# A nanobody against a Tissierellia DUF3006 domain-containing protein

The starting design was a 124-residue nanobody that lay across the helices and neighboring strands of a DUF3006 domain-containing protein from Tissierellia. All structures and binding outcomes here were computed, and none was checked by experiment.

Target: MRGIIDRFEGNKVLLEVGKEGILIFDKELFPKNVKEGDVVEYIDGSFVVDEKETKERNQYINNLFKSLIDKEK

Starting design: QVQLVESGGGLVQPGGSLRLSCAASGFTSNIYVMGWFRQDPGKEREFVAALESVEGRTAYADSVKGRFTISRDNAKNTLYLQMNNPKPEDTAVYYCARYNVYSSGGTYSAFDYWGQGTQVTVSS

Structure prediction before any mutation:
Amino acid sequence: MRGIIDRFEGNKVLLEVGKEGILIFDKELFPKNVKEGDVVEYIDGSFVVDEKETKERNQYINNLFKSLIDKEK
Amino acid sequence: QVQLVESGGGLVQPGGSLRLSCAASGFTSNIYVMGWFRQDPGKEREFVAALESVEGRTAYADSVKGRFTISRDNAKNTLYLQMNNPKPEDTAVYYCARYNVYSSGGTYSAFDYWGQGTQVTVSS
């Protein structure tokens, strides 16, 4: 299972899985330094950060902003 | 059922101000890019401003920089466009748009959701 960390509420992590789906997990299942927007994958009983996919998503957003600005010119 | 509804349009005098609102309903995610676009009759739709949710980064078209401000209120699920010192060339229908940033097998898309628009008219 793979998802994006949507937000934190107390000791819970709200994880966006698929289109418009939110699942709720205990914070204990995640690495200590996770943040909103991190892509995570459930492996062997806990979540790990998918750093490659996290980076690709951030790059996509940066490219989207550049494309919006460049079309202005 | 997801929905974007713009409001706050109307007639404004040059040098005045107007604030547009975009109420988002039915969205469960706080990870997004949202923006304002505008269209004059007979012209292509043009970018005005955008905001991404994670870091709060913003971008503006050169034509509105320093005059318009995009902002949000996550508690109200509402996006705003503050239009200061509007000019007659800012007259247009303004559209709110949203892109949800979430995993679905590695596919990325441009703005998927659009509102119906709100008319802004800057008197000449």
């Amino acid at each position: 299972m793979r998802g994006i960390i949507d937000r934190f509420e107390g000791n819970k992590v709200l994880l966006e899985v698929g289109k418009e789906g939110i699942l709720i997990f205990d914070k204990e299942l995640f690495p200590k330094n996770v943040k909103e927007g991190d892509v995570v994958e459930y492996i062997d009983g806990s979540f790990v950060v998918d750093e490659k996919e996290t980076k690709e998503r951030n790059q996509y957003i940066n490219n989207l902003f550049k494309s919006l600005i460049d079309k202005e010119k | 059922q997801v929905q974007l509804v713009e409001s706050g349009g109307g007639l404004v005098q040059p040098g005045g101000s107007l604030r547009l609102s975009c109420a988002a309903s039915g969205f469960t995610s706080n990870i997004y890019v949202m923006g304002w676009f505008r269209q004059d009759p007979g012209k292509e739709r043009e970018f005005v401003a955008a905001l991404e949710s994670v870091e709060g980064r913003t971008a503006y078209a050169d034509s509105v920089k320093g005059r318009f401000t995009i902002s949000r209120d996550n508690a109200k699920n509402t996006l705003y466009l503050q239009m200061n010192n509007p000019k007659p060339e800012d007259t247009a229908v303004y559209y709110c748009a949203r892109y949800n940033v979430y995993s679905s097998g590695g596919t990325y898309s441009a703005f998927d959701y659009w509102g119906q628009g709100t008319q802004v008219t800057v008197s000449s």

Residues are numbered sequentially along each chain, without an antibody numbering scheme. The binder's CDR1 hydrogen-bonded to target Asp6 and Glu16. Binder Val33, CDR2 and the framework residues Phe37 and Phe47 covered a hydrophobic helical surface made of target Ile61, Leu64, Phe65, Leu68 and Ile69. CDR3 reached from that surface to target Ile4 and the loop around Lys19.

Each trial made replacements in the best binder so far, called the template.

## Trial 1: p.Ser103Tyr

Ser103 in CDR3 rested against target Ile4. The predicted interaction benefited from tyrosine, and the variant became the template. Tyr103 packed against target Arg2, Ile4 and Glu53, hydrogen-bonded to Arg2, and paired its backbone with that of Gly18. The ring probably covered surface that serine could not reach.

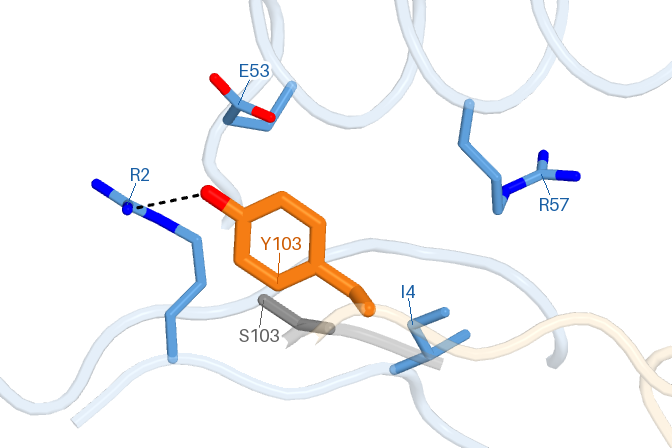
Close-up of p.Ser103Tyr with target Arg2, Ile4, Glu53 and Arg57, showing the old side chain in gray, the new one in orange and target residues in blue. Throughout, dashed lines are the polar contacts of just the one model drawn; some don't hold up in repeat predictions, and the text doesn't count them.

## Trial 2: p.Tyr99His

Tyr99 in CDR3 lay against target Leu64 and Leu68. The histidine variant was predicted to perform on par with the template, which was kept. His99 left the leucines to pack against target Tyr60 and hydrogen-bond to it, apparently an even trade.

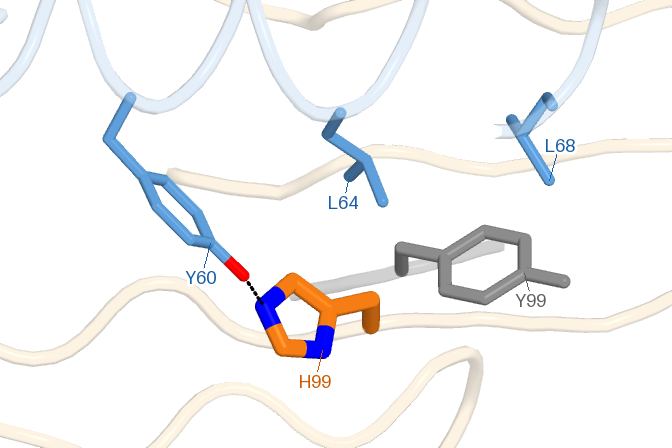
p.Tyr99His with target Tyr60, Leu64 and Leu68.

## Trial 3: p.Phe111Leu

In the template, Phe111 of CDR3 leaned on target Lys19. The leucine variant was predicted to bind more tightly and was carried forward. Leu111 only grazed Lys19, and binder Tyr103 lost some packing, so the contacts did not explain the gain. A smaller side chain may have sat more easily beside this loop.

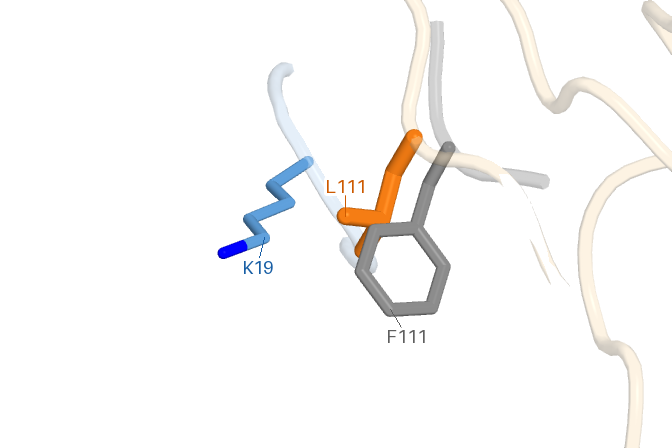
p.Phe111Leu with target Lys19.

## Trial 4: p.Ser29Arg

Ser29 in CDR1 hydrogen-bonded to target Asp6 and Glu16. The modelled interaction suffered with arginine, and the template stayed. Arg29 formed a salt bridge with Glu16 but gave up the bond to Asp6. A short hydroxyl side chain seemed to suit this acidic spot better than a long, positively charged one.

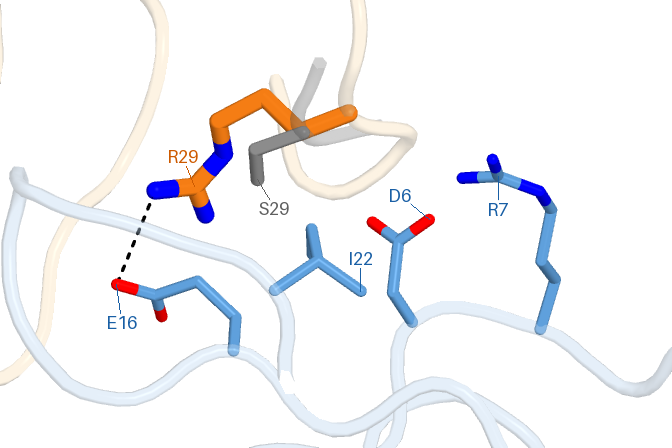
p.Ser29Arg with target Asp6, Arg7, Glu16 and Ile22.

## Trial 5: p.Val54Ile, p.Tyr108Arg and p.Ser109Asn

Val54 in CDR2 touched target Gly37 and Arg57. In CDR3, Tyr108 packed against target Ile4, Glu56, Arg57 and Tyr60 and hydrogen-bonded to Glu53, while Ser109 brushed Tyr60. The variant was predicted to perform far worse than the template and was dropped.

Ile54 met target Ile61, Arg108 only skimmed Tyr60, and Asn109 made no lasting contact. Losing the well-seated ring at 108 was a plausible cause, although no replacement was isolated.

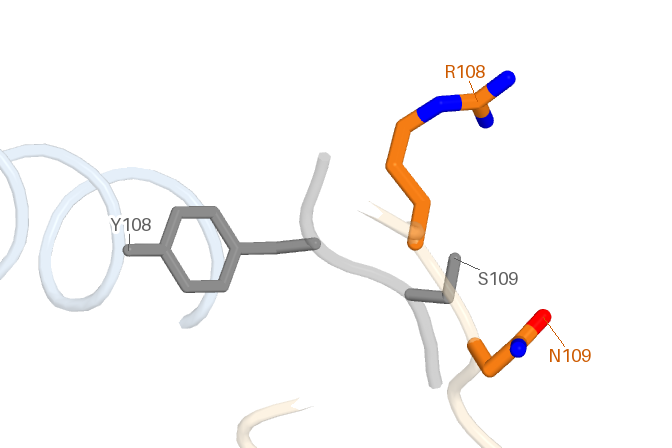
p.Tyr108Arg and p.Ser109Asn, with the old binder laid onto the new pose and no target residue near enough to draw.

## Trial 6: p.Ser109Gly

Ser109 had only marginal contact with target Tyr60. With glycine, binding was expected to be looser, so the template remained. Gly109 brushed Tyr60 in the same way, leaving the loss without a clear explanation in the contacts.

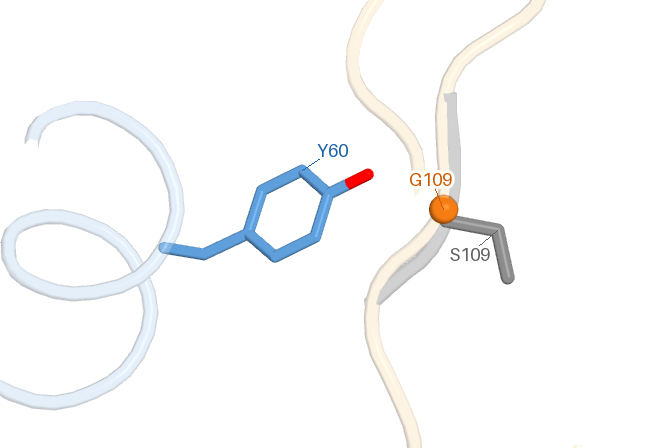
p.Ser109Gly with target Tyr60.

## Trial 7: p.Glu55Gly, p.Tyr108His and p.Ser109Gly

Glu55 in CDR2 grazed target Asn58. Tyr108 lay along the target helix from Glu53 to Tyr60, and Ser109 brushed Tyr60. The predicted interaction benefited, and all three replacements entered the template.

His108 kept the hydrogen bonds to the side chain and backbone of target Glu53 and packed against Glu53, Glu56, Arg57 and Tyr60. Gly55 made no steady contact, Gly109 still brushed Tyr60, and binder CDR1 gained contacts with target Asp6 and Arg7. Since p.Ser109Gly alone had been unfavorable, the gain presumably involved one or both of the other replacements.

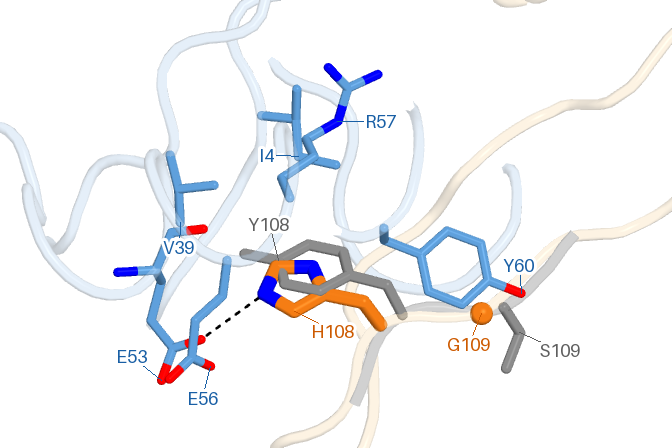
p.Tyr108His and p.Ser109Gly with target Ile4, Val39, Glu53, Glu56, Arg57 and Tyr60.

## Trial 8: p.Ile31Asp

Ile31 in CDR1 packed against target Ile4 and Asp6, and its backbone hydrogen-bonded to Asp6. The aspartate variant performed far worse than the template in the prediction and was set aside. Asp31 formed a salt bridge with target Arg57, but the pose shifted and binder residues 28 to 30 lost hydrogen bonds to target Asp6 and Arg7. A negative charge so near Asp6 probably displaced the loop.

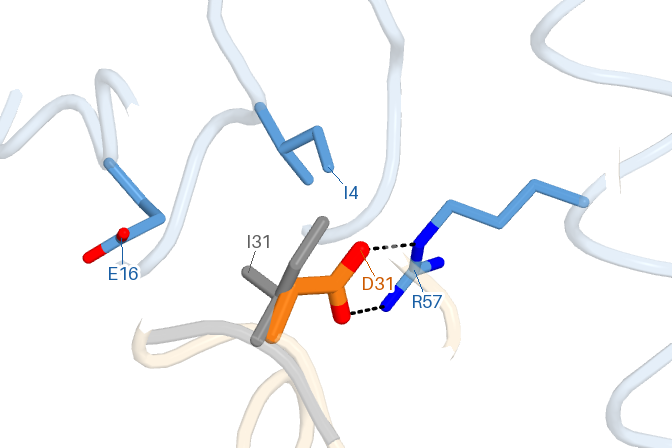
p.Ile31Asp with target Ile4, Glu16 and Arg57, the old binder laid onto the new pose.

## Trial 9: p.Tyr102Gly, p.His108Tyr and p.Leu111Ala

In CDR3, Tyr102 touched target Lys19, His108 gripped the helix around target Glu53, and Leu111 touched target Lys19 and Glu20. Predicted binding was far looser, and the template was retained.

Gly102 made only glancing contacts, Ala111 made no steady ones, and Tyr108 kept just target Tyr60. Trimming the side chains beside Lys19 may have unsettled CDR3, but the three effects could not be separated.

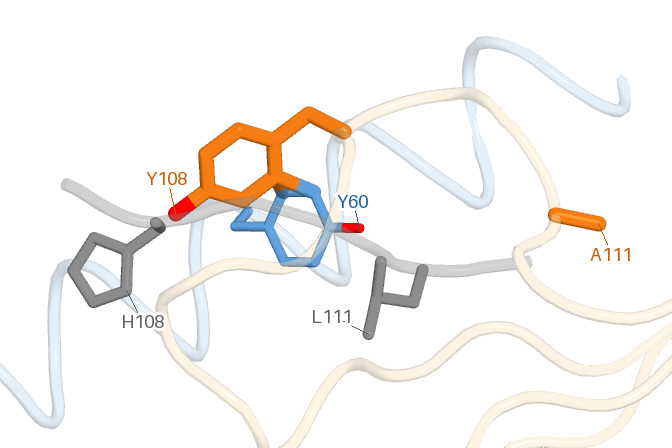
p.His108Tyr and p.Leu111Ala with target Tyr60, the old binder laid onto the new pose.

## Trial 10: p.Val101Arg

Val101 in CDR3 nestled against target Tyr60 and Ile61. The computed interaction suffered badly with arginine, which was not kept. Arg101 lost both partners and merely grazed target Glu16. This hydrophobic site probably could not accommodate a long, charged side chain.

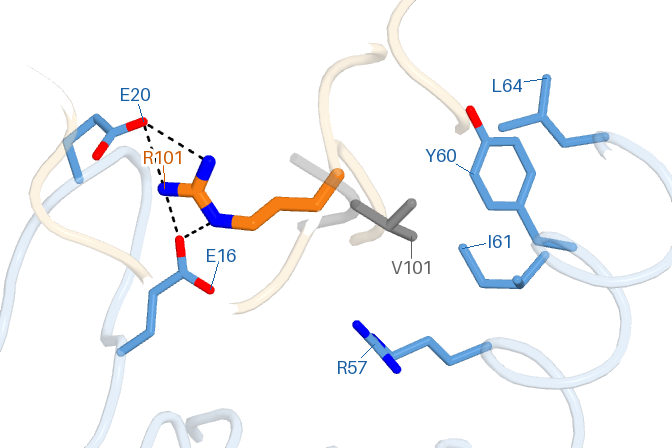
p.Val101Arg with target Glu16, Glu20, Arg57, Tyr60, Ile61 and Leu64.

## Trial 11: p.Ser104Ala

Ser104 in CDR3 rested on target Gly18. The alanine variant was predicted to perform on par with the template, so serine stayed. Ala104 made the same contact, suggesting that the hydroxyl added little.

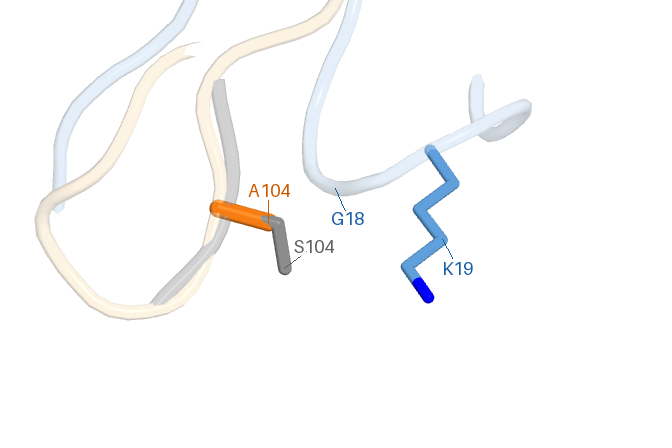
p.Ser104Ala with target Gly18 and Lys19.

## Trial 12: p.Ser29Tyr

In this template, Ser29 hydrogen-bonded to target Asp6. The tyrosine variant was expected to bind far more loosely and was discarded. Tyr29 found no stable partner, the pose shifted, and CDR1 exchanged backbone bonds to target Asp6 and Arg7 for a different set of contacts. Like arginine, tyrosine was probably too large to take over serine's role.

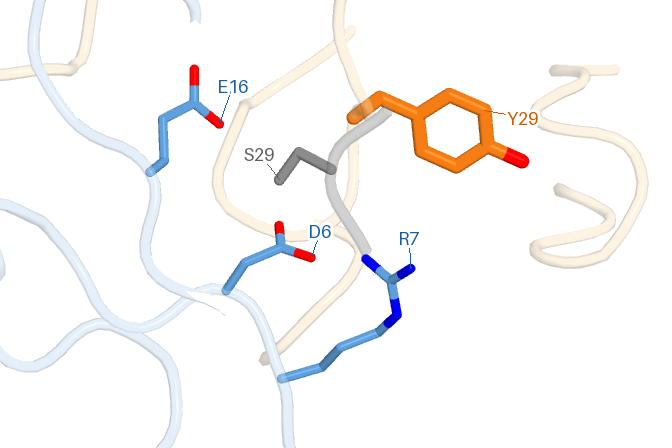
p.Ser29Tyr with target Asp6, Arg7 and Glu16.

## Trial 13: p.Tyr103Ser, p.His108Tyr and p.Gly109Ser

These replacements restored three starting residues. Tyr103 had covered target Arg2, Ile4 and Glu53, His108 had bonded to Glu53, and Gly109 had brushed target Tyr60. The predicted interaction suffered greatly, and the template stood.

Tyr108 preserved the bonds to Glu53 and Ser109 still brushed Tyr60, whereas Ser103 had no steady contact. That pointed toward position 103, though it did not isolate it.

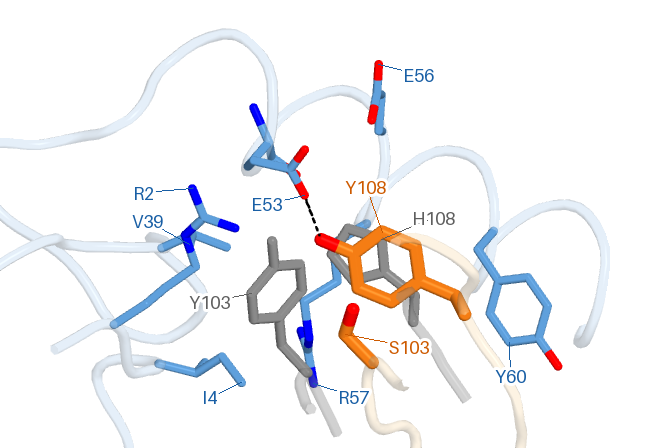
p.His108Tyr and p.Tyr103Ser with target Arg2, Ile4, Val39, Glu53, Glu56, Arg57 and Tyr60.

## Trial 14: p.Val33Asp

Val33 in CDR1 sat against target Leu64 and Phe65. The aspartate variant was predicted to perform far worse than the template and was rejected. No reliable pose emerged, so its contacts could not be described. Burying a carboxylate against this hydrophobic surface would likely be costly.

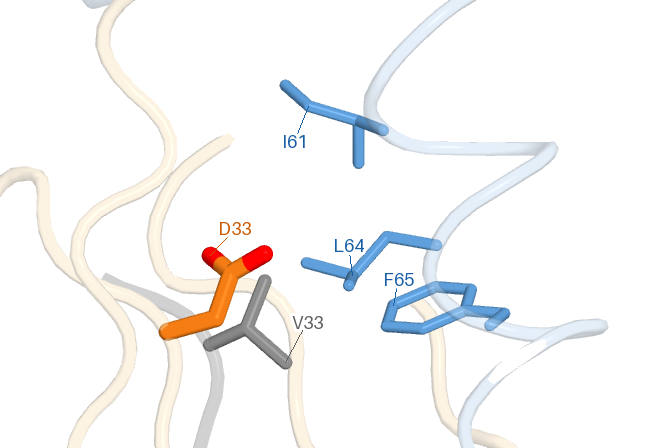
p.Val33Asp with target Ile61, Leu64 and Phe65.

## Trial 15: p.Tyr103Lys

Tyr103 spanned target Arg2, Ile4 and Glu53. With lysine, modelled binding was far looser, and tyrosine was retained. Lys103 only grazed Glu53, and binder His108 lost its bond to that residue's backbone. A flexible chain probably could not replace the flat ring, and its charge may have been unwelcome near Arg2.

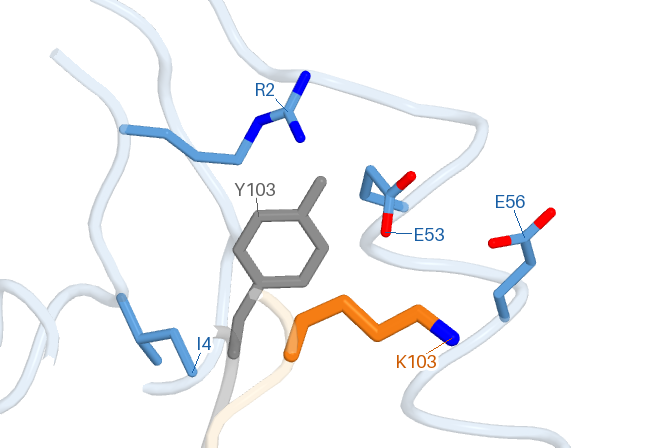
p.Tyr103Lys with target Arg2, Ile4, Glu53 and Glu56.

## Trial 16: p.Tyr99Leu

Tyr99 packed against target Leu64. The predicted interaction suffered heavily with leucine, leaving the template unchanged. Leu99 scarcely reached Leu64, and binder Val33 lost its contact there too. As histidine had been tolerated on an earlier template, the position seemed to need a flat ring more than hydrophobicity alone.

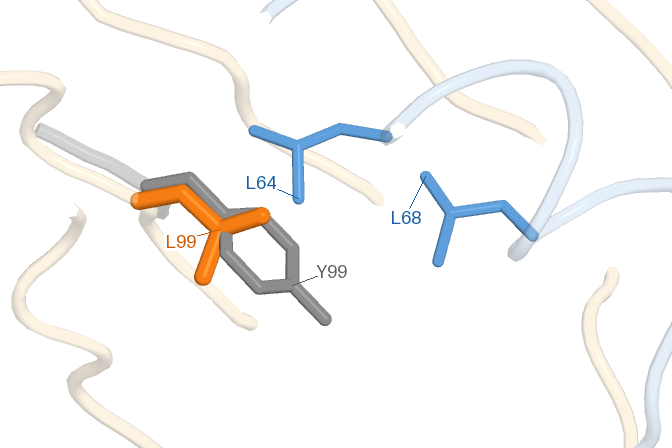
p.Tyr99Leu with target Leu64 and Leu68.

## Trial 17: p.Leu111Tyr

Leu111 lay against target Lys19 and Glu20. The tyrosine variant was computed to perform worse than the template and was not adopted. Tyr111 packed against Lys19 and hydrogen-bonded to it but lost Glu20, while CDR1 lost contacts with target Asp6 and Arg7. Together with trial 3, this suggested that an aromatic ring fitted less well here than leucine.

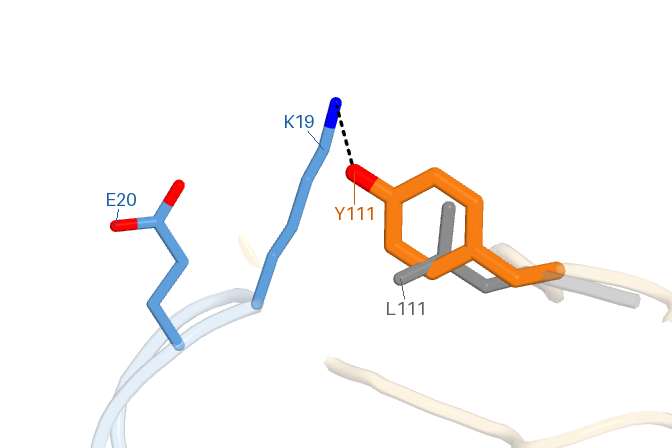
p.Leu111Tyr with target Lys19 and Glu20.

## Trial 18: p.Arg57Lys, p.Tyr103Ser and p.His108Tyr

The binder's Arg57, in CDR2, hydrogen-bonded to target Asn62 and packed against target Phe65. Tyr103 covered target Arg2, Ile4 and Glu53, and His108 bonded to Glu53. Binding was predicted to be far looser, so the template was kept.

Lys57 reproduced the arginine's contacts and Tyr108 kept most of the histidine's, but Ser103 only skimmed target Gly18. The missing ring at 103 was again the likeliest cause.

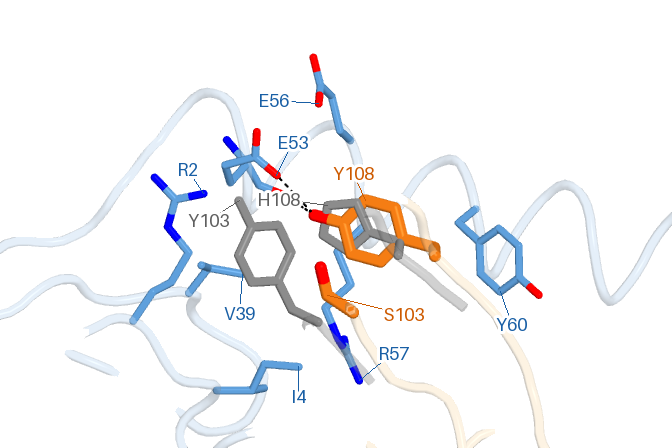
p.His108Tyr and p.Tyr103Ser with target Arg2, Ile4, Val39, Glu53, Glu56, Arg57 and Tyr60.

## Trial 19: p.Tyr103Ser

Here Tyr103, which lay over target Arg2, Ile4 and Glu53, was replaced on its own. The modelled interaction suffered severely, and the template stayed. Ser103 hydrogen-bonded to target Arg57 but lost the ring's packing, and binder Ile31 and Val33 also lost contacts. This replacement alone could therefore have accounted for the losses in trials 13 and 18.

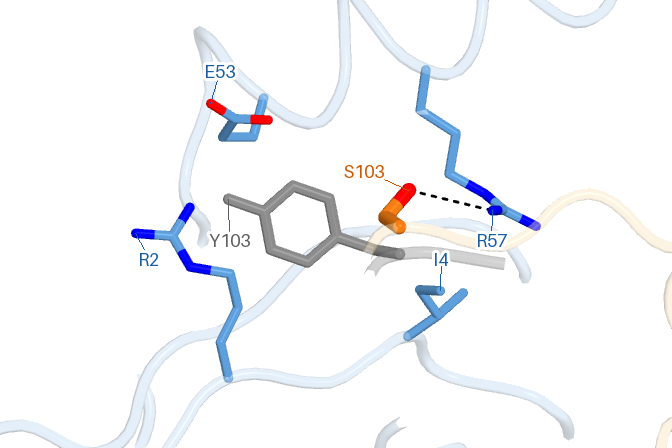
p.Tyr103Ser with target Arg2, Ile4, Glu53 and Arg57.

## The final design

The best design overall was the template from trial 7, carrying p.Glu55Gly, p.Ser103Tyr, p.Tyr108His, p.Ser109Gly and p.Phe111Leu. It had a confidently modelled interface and was predicted to bind far better than the starting design.

Final design: QVQLVESGGGLVQPGGSLRLSCAASGFTSNIYVMGWFRQDPGKEREFVAALESVGGRTAYADSVKGRFTISRDNAKNTLYLQMNNPKPEDTAVYYCARYNVYYSGGTHGALDYWGQGTQVTVSS

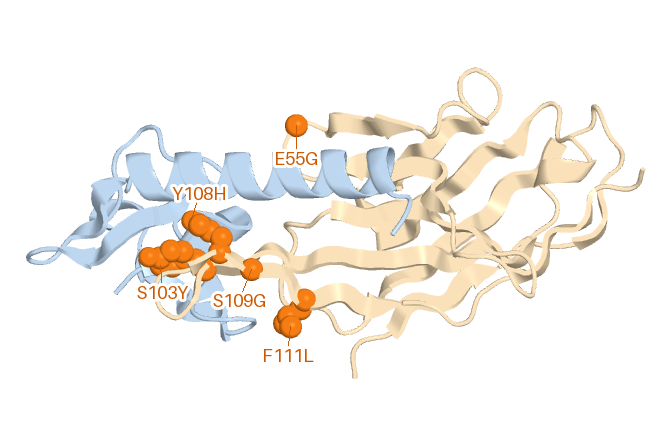
The whole final complex, with the target in pale blue, the binder in pale orange and side chains that differ from the start as orange spheres.

## What the predictions favored

In CDR3, the predictions favored tyrosine at binder position 103, covering target Arg2, Ile4 and Glu53. Histidine or tyrosine at 108 could bond to Glu53 and lie along its helix. Leucine at 111 was preferred to aromatic residues beside target Lys19, while either serine or alanine served at 104.

The target's hydrophobic helical surface, from Tyr60 to Ile69, favored valine at binder positions 33 and 101 and a ring at 99, with binder Phe37, Phe47 and CDR2 completing the cover. At the strand bearing target Asp6, the predictions favored a small hydrogen-bonding serine at 29 and a nonpolar isoleucine at 31.

The replacements to avoid were aspartate at 31 or 33, arginine at 101, bulky residues at 29, and loss of the ring at 99 or 103. New salt bridges did not make up for disturbing CDR1's hydrogen bonds to the target.